The target was DicA, a transcriptional repressor from Eubacteriales, possibly represented here by a single domain. Its site was a largely helical surface, with hydrophobic side chains bordered by polar and charged ones.

Target sequence: MDNINSRIKQLRKELKMSQEEFGKRLNISKSGVCDIESGRRNVQESHIIMIKNNIKEKNINENWLRSGEGNMFKENPLGTLLAEISFGDDEFIKDFIEVYMSLDDCSKKALQEIMNKMHEKSRLREGD

Starting minibinder, 71 residues: SFYRIREALREAIRANDLAEIRRIVEENAKKLLTPKNRFAVTFLLLMAIDEGYDDAVEEAARALREEYEAQ

Modelled complex:
């Protein structure tokens, strides 16, 4: 009843796409989409990959698609992190997140090395 | 020690093991939520976002908030 084939139909309807439009994104025919949604055709890895790679209007949750766990679409993880980690009004952590997001990859890697070294000093003080 | 907890959490995130992430957070909340360690955990989660582990990061962040509110 609730399986990956039915979830693909749910996804298409939520995206407000016809079977033909959806099929163009997956590089399969309208009838191929119909066969998948009815359960006559098995969902293959290539279909999941094409969904993720070619339907970028929304942040599609692969775990929901495969197993039904979670929401059809993922929220922005950084927005969620900011909301969940900012315990009340901890402005330092909020500022740190915003600054980190503004850094280029090289700067992020340098910061990672600094933090790893700081962590190692703390580990040695803890005796492990 | 915090180092071992941090590494266990990092590995659970990379495995996208949502149940293990929640177990680690729930079992280690007091140590993870100290001001010093919250900063290190925040940084771990930011790196995991850059590495593409969005679902795992969301689970970890939600679990941490739930434990903070339970205190």
């Amino acid at each position: 009843m609730d399986n990956i084939n039915s979830r693909i139909k749910q996804l298409r309807k939520e995206l407000k796409m016809s079977q033909e439009e959806f099929g163009k994104r997956l590089n399969i025919s309208k009838s191929g989409v119909c066969d998948i949604e009815s359960g006559r055709r098995n969902v293959q890895e290539s279909h999941i990959i094409m969904i993720k790679n070619n339907i970028k209007e929304k942040n599609i949750n692969e775990n929901w698609l495969r197993s039904g766990e979670g929401n059809m679409f993922k929220e922005n993880p950084l927005g969620t992190l900011l909301a969940e980690i900012s315990f009340g009004d901890d402005e330092f952590i909020k500022d740190f997140i915003e600054v980190y997001m503004s850094l280029d990859d090289c700067s992020k890697k340098a910061l990672q090395e600094i933090m790893n070294k700081m962590h190692e000093k703390s580990r040695l003080r803890e005796g492990d | 020690s915090f180092y071992r907890i941090r590494e266990a959490l990092r590995e659970a995130i990379r495995a996208n093991d949502l149940a293990e992430i929640r177990r680690i957070v729930e079992e280690n909340a007091k140590k993870l939520l100290t001001p010093k360690n919250r900063f290190a955990v925040t940084f771990l989660l930011l790196m995991a976002i850059d590495e593409g582990y969005d679902d795992a990061v969301e689970e970890a962040a939600r679990a941490l908030r739930e434990e903070y509110e339970a205190q």

Below, residues numbered up to 71 are the binder's, and all higher numbers are the target's. The binder's third helix initially laid Phe39, Thr42, Phe43 and Leu46 across target residues including Phe96, Ile97, Tyr100 and Met115, with the other helices contributing around the edges. Every structure and outcome here was computed, and none was measured.

The first variant, with histidine in place of Arg38, left computed binding about unchanged. Histidine kept the contact with the target's Phe87 and traded a salt bridge to Asp90 for packing against Ile93, perhaps an even exchange. The starting design remained the running best.

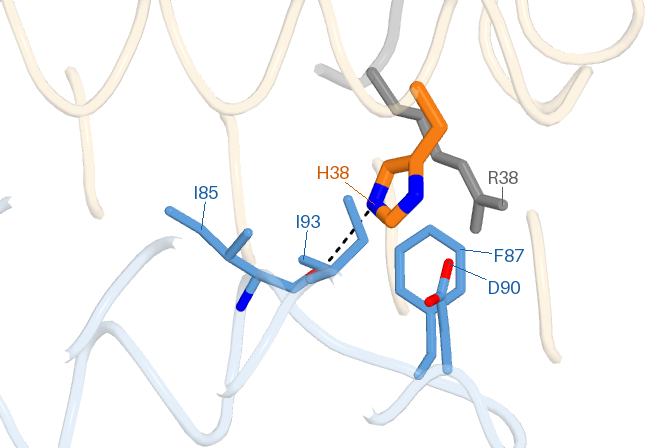
Histidine (orange) in place of Arg38 (gray), with target residues Ile85, Phe87, Asp90 and Ile93 in blue. In every panel, a dashed line is a polar contact in that particular model; the discussion ignores those that don't recur across predictions.

Methionine in place of Leu64 also made little predicted difference and was not kept. On the fourth helix, leucine had only grazed Ile85 and Phe87, and the similarly hydrophobic methionine just brushed Phe87.

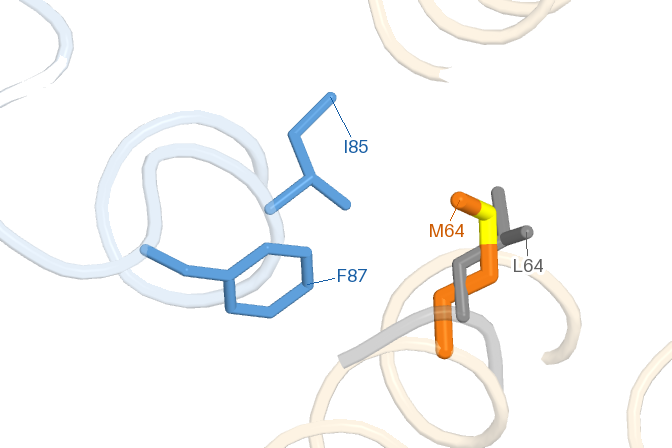
Methionine in place of Leu64, near target residues Ile85 and Phe87.

With methionine in place of Tyr3 and glutamine in place of Met47, the design was expected to be a stronger binder. On the first helix, tyrosine had leaned on Arg123, whereas methionine lay along His119, Ser122 and Glu126, its backbone hydrogen-bonding to Glu126. Gln47 retained the contact with Gln112, offering it a polar partner. Either edit could have helped, and both entered the running best.

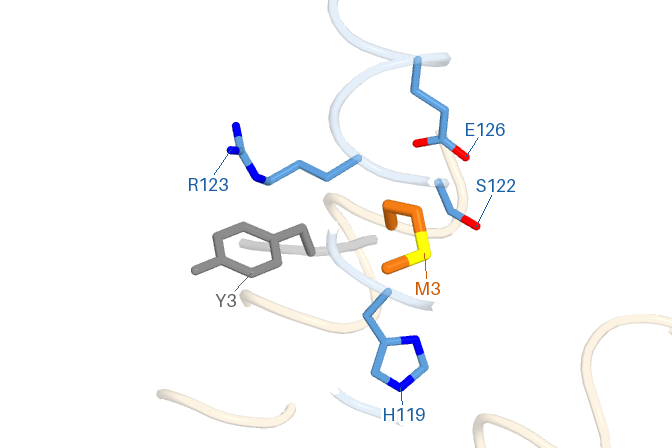
Methionine in place of Tyr3, with target residues His119, Ser122, Arg123 and Glu126.

Histidine in place of Phe43, aspartate in place of Leu45 and phenylalanine in place of Tyr68 together gave a far poorer predicted binder, which could not be placed reliably on the target. Phe43 had sat among Phe96, Tyr100, Leu111, Gln112 and Met115, Leu45 against Leu82, and Tyr68 against Phe87 and Gly88. Burying polar or charged groups in hydrophobic surroundings was the likely cost, and the edits were discarded.

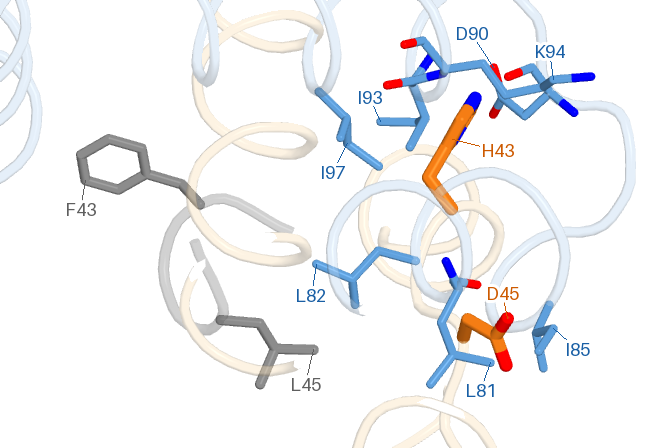
Histidine in place of Phe43 and aspartate in place of Leu45, overlaid on the earlier pose, with target residues including Leu81, Leu82, Ile85 and Ile97.

Lysine in place of Arg65 was computed to be neutral. Arginine had no lasting contact in the running best, while lysine met Ile85 and hydrogen-bonded to the backbone of Glu84. The added contacts brought no evident benefit, so arginine stayed.

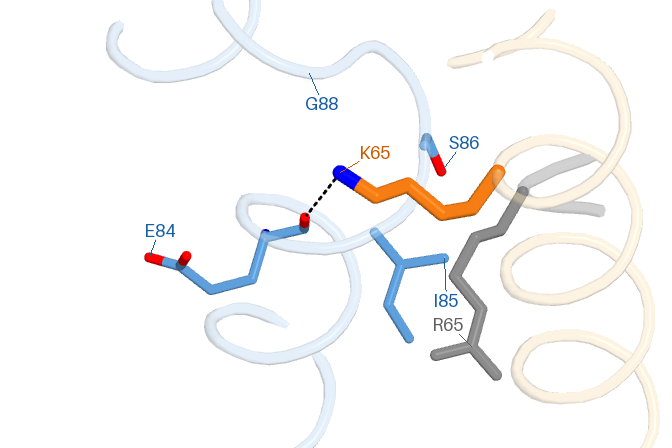
Lysine in place of Arg65, beside target residues Glu84, Ile85, Ser86 and Gly88.

The next variant had asparagine in place of Met3, tyrosine in place of Arg38, leucine in place of Glu58 and phenylalanine in place of Arg65, and computed binding fell steeply. No dependable complex emerged, and the variant was dropped. Met3 and Arg38 had been much more engaged than the other two, making their replacement the more plausible cause.

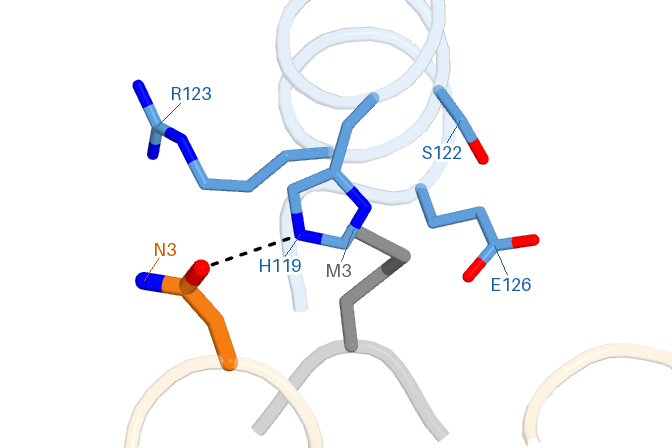
Asparagine in place of Met3, with target residues His119, Ser122, Arg123 and Glu126.

Aspartate in place of Glu7, histidine in place of Arg38, leucine in place of Phe39 and serine in place of Ala40 were computed to be favorable, giving a new running best. Asp7 formed a salt bridge with Arg123 that glutamate had lacked, and Ser40 turned a glancing contact with His119 into a hydrogen bond. Leu39 kept Phe96 and exchanged Phe92 and Met115 for Ile93. His38 again gave up the Asp90 salt bridge. Since it had been neutral alone, the gain probably involved the other edits.

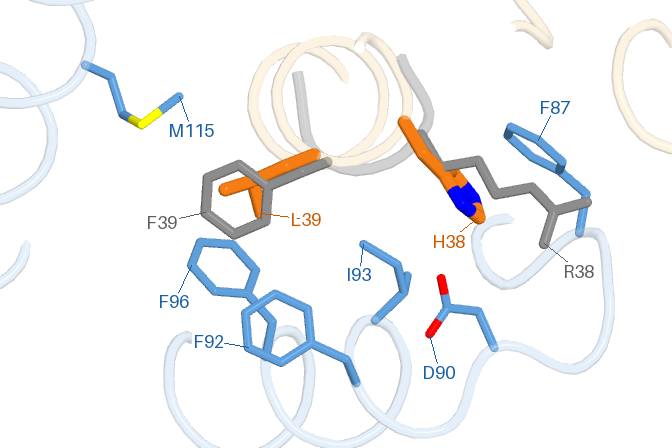
Leucine in place of Phe39 and histidine in place of Arg38, with target residues including Phe87, Asp90, Ile93 and Phe96.

Glutamate in place of Leu64 was expected to give a much weaker binder and was rejected. Leucine had by now settled against Phe87, and the variant had no trustworthy placement. Given that methionine was tolerated, this position probably needed a nonpolar side chain, either for the interface or for the binder's own fold.

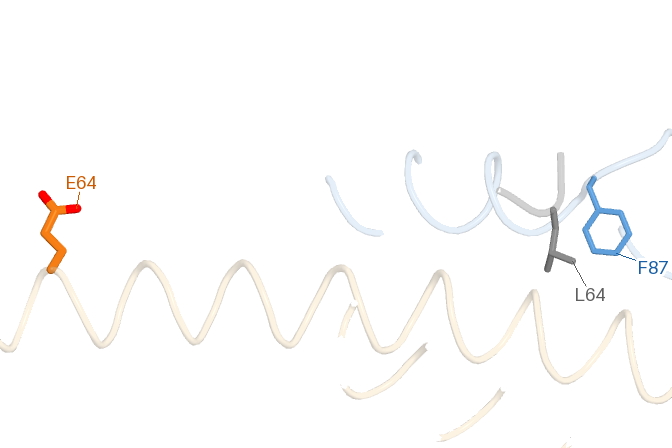
Glutamate in place of Leu64, superimposed on the earlier pose beside the target's Phe87.

With lysine in place of Arg4, computed binding held steady, and the running best stood. The positive charge remained while contact with Asp128 faded, suggesting that close packing there mattered little.

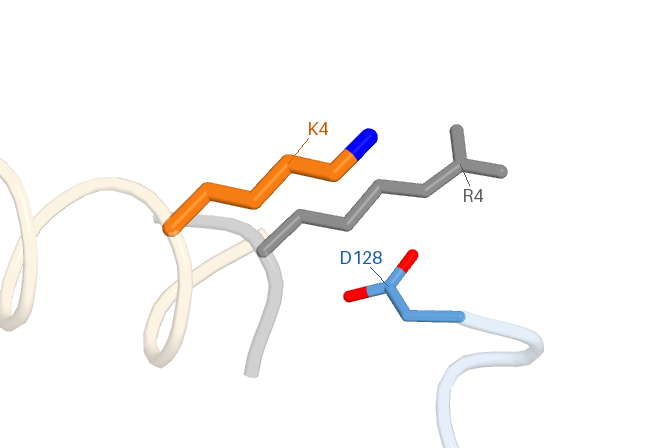
Lysine in place of Arg4, near the target's Asp128.

Arginine in place of Leu39, tyrosine in place of Phe43, arginine in place of Leu45 and glutamate in place of Asp50 were computed to be highly unfavorable and were not kept. The variant's position was uncertain, leaving only the old contacts as clues. Leu39 had touched Ile93 and Phe96, and Leu45 had touched Ile85, all unlikely partners for a charge. The added hydroxyl at 43 or the longer acid at 50 may also have fitted poorly.

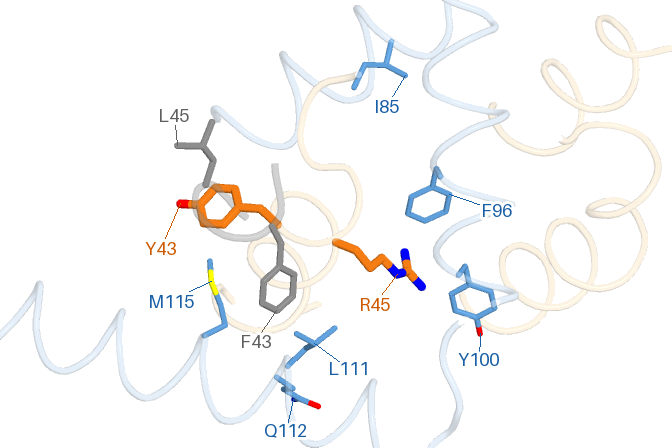
Tyrosine in place of Phe43 and arginine in place of Leu45, with target residues including Ile85, Phe96, Tyr100 and Met115.

Glutamine in place of Arg4, leucine in place of Phe43 and alanine in place of Asp50 made a much poorer predicted binder, which was set aside. Leu43 reached Phe96 and Met115 but no longer Tyr100, Leu111 or Gln112. Alanine lost the hydrogen bond to Tyr100 and the salt bridge to Lys108, and Gln4 let go of Asp128. An underfilled pocket and a missing polar anchor could both have contributed.

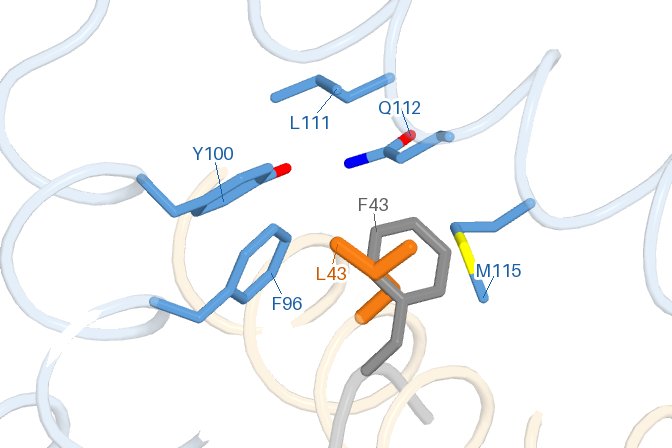
Leucine in place of Phe43, with target residues Phe96, Tyr100, Leu111, Gln112 and Met115.

With phenylalanine in place of Asp50, glycine in place of Ala61 and leucine in place of Arg62, computed binding went down sharply. Phe50 touched Asp105, Lys108, Lys109 and Gln112 but could not reproduce aspartate's polar bonds. Leu62 gained Leu81, while glycine loosened the packing on Glu84 and Ile85 and may have destabilized its helix. None was carried forward.

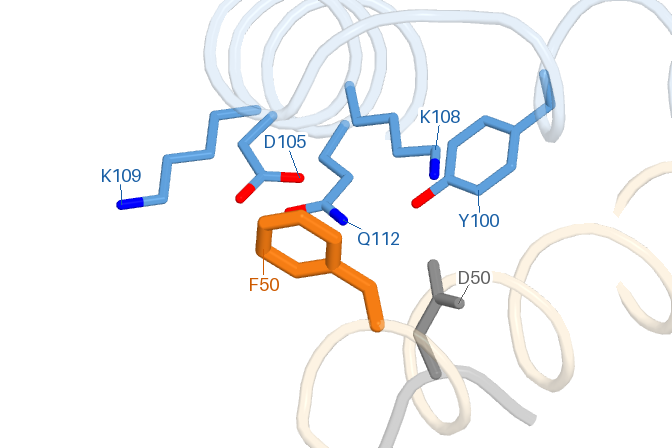
Phenylalanine in place of Asp50, with target residues Tyr100, Asp105, Lys108, Lys109 and Gln112.

A variant with methionine in place of Phe43, alanine in place of Glu58 and isoleucine in place of Tyr68 was a better predicted binder and became the running best. Met43 kept all of phenylalanine's partners and added a backbone hydrogen bond to Gln112. Ala58 lost Leu81, and Ile68 held Phe87 but not Gly88. A long, flexible side chain may have suited the pocket at 43, though its effect was not isolated.

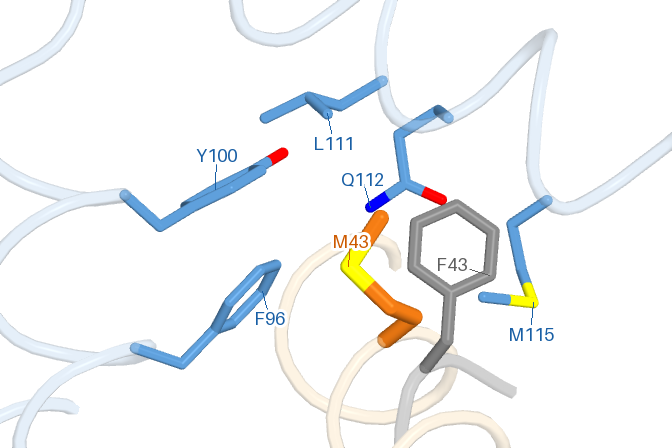
Methionine in place of Phe43, among target residues Phe96, Tyr100, Leu111, Gln112 and Met115.

Serine in place of Met3 and phenylalanine in place of Met43 lowered computed binding. Serine hydrogen-bonded to Glu126 but lost His119 and Ser122, while the restored ring lacked the Leu111 contact and the backbone bond to Gln112. Either loss might have been responsible, and both methionines stayed.

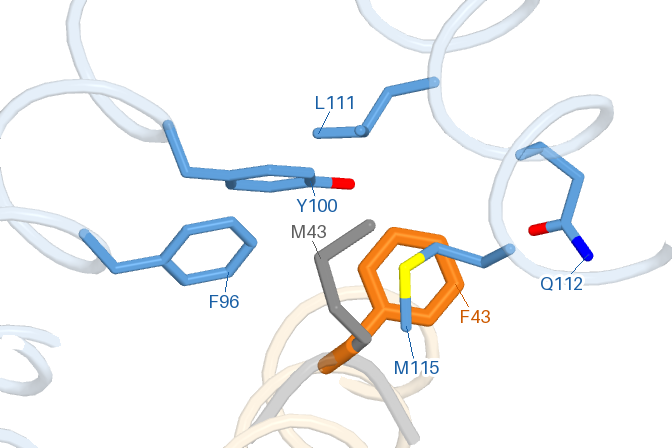
Phenylalanine in place of Met43, among target residues Phe96, Tyr100, Leu111, Gln112 and Met115.

Valine in place of Leu18, asparagine in place of Gln47, arginine in place of Ile49 and isoleucine in place of Leu64 were expected to yield a far weaker binder. Asn47 hydrogen-bonded to Tyr100 and Gln112, Ile64 met Ile85, and position 18 remained off the interface. However, the binder shifted on the target, and Arg49 put a charged side chain against Leu78, where isoleucine had plausibly been a better match. The running best was unchanged.

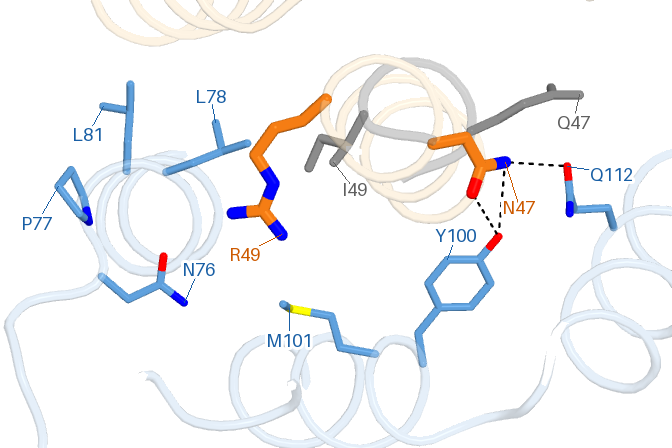
Arginine in place of Ile49 and asparagine in place of Gln47, with target residues including Leu78, Tyr100 and Gln112.

Leucine in place of Ala61 raised computed binding and was adopted. Alanine had reached only Leu81, whereas leucine spanned Leu81, Leu82 and Ile85, and nearby Val57 now met Leu78. This edit came alone, so the gain was its own, most likely through fuller burial of a hydrophobic patch.

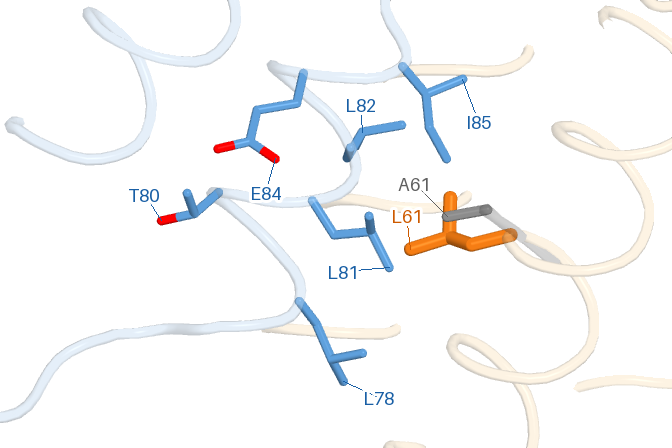
Leucine in place of Ala61, with target residues including Leu78, Leu81, Leu82 and Ile85.

Arginine in place of Leu33 and glutamine in place of Ile68 were computed to be strongly unfavorable and were discarded. Arg33 still touched Phe87, but Gln68 left it and only skimmed Ile85, and Met43 lost its backbone hydrogen bond. The target's Phe87 seemed to prefer hydrophobic neighbors.

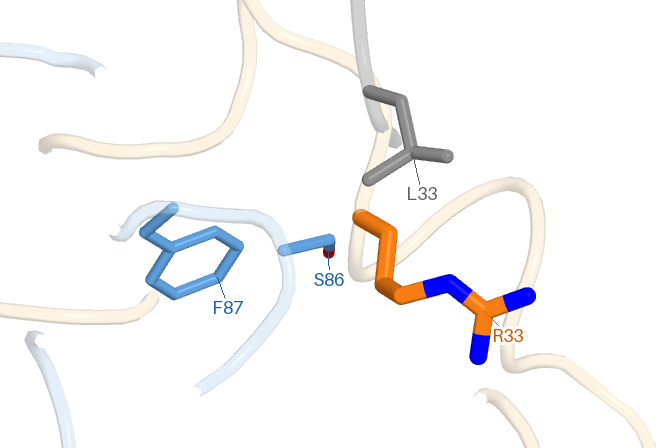
Arginine in place of Leu33, beside target residues Ser86 and Phe87.

The best design overall was the variant that introduced Leu61, a far better predicted binder than the start, with a confidently modelled interface. It also carried Met3, Asp7, His38, Leu39, Ser40, Met43, Gln47, Ala58 and Ile68.

Final sequence: SFMRIRDALREAIRANDLAEIRRIVEENAKKLLTPKNHLSVTMLLLQAIDEGYDDAVAEALRALREEIEAQ

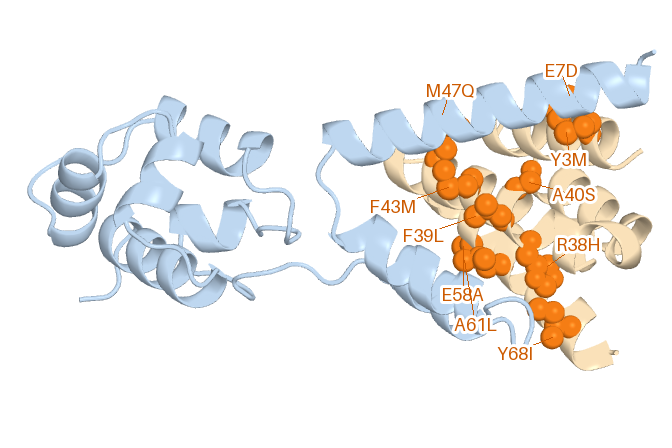
The final complex, with the target pale blue, the binder pale orange and side chains that differ from the start as orange spheres.

For this target, the predictions favored a third helix with a hydrophobic face: Leu39, Leu45, Leu46 and Ile49, plus methionine or phenylalanine at 43 to fill the pocket lined by the target's Phe96, Tyr100, Leu111 and Met115. Alongside it, they favored leucine at 61 over Leu81, Leu82 and Ile85, and nonpolar side chains at 33, 64 and 68 near Phe87. At the rim, the preferred designs paired Asp50 with Tyr100 and Lys108, Ser40 with His119, and Asp7 with Arg123, with Met3 lying nearby.

The edits to avoid appeared to be those that put charge on the hydrophobic face, shortened the side chain at 43 or removed the polar bonds of Asp50. The evidence was cleanest at 61 and 64, where single edits changed predicted binding; the other preferences were inferred from contacts and grouped edits.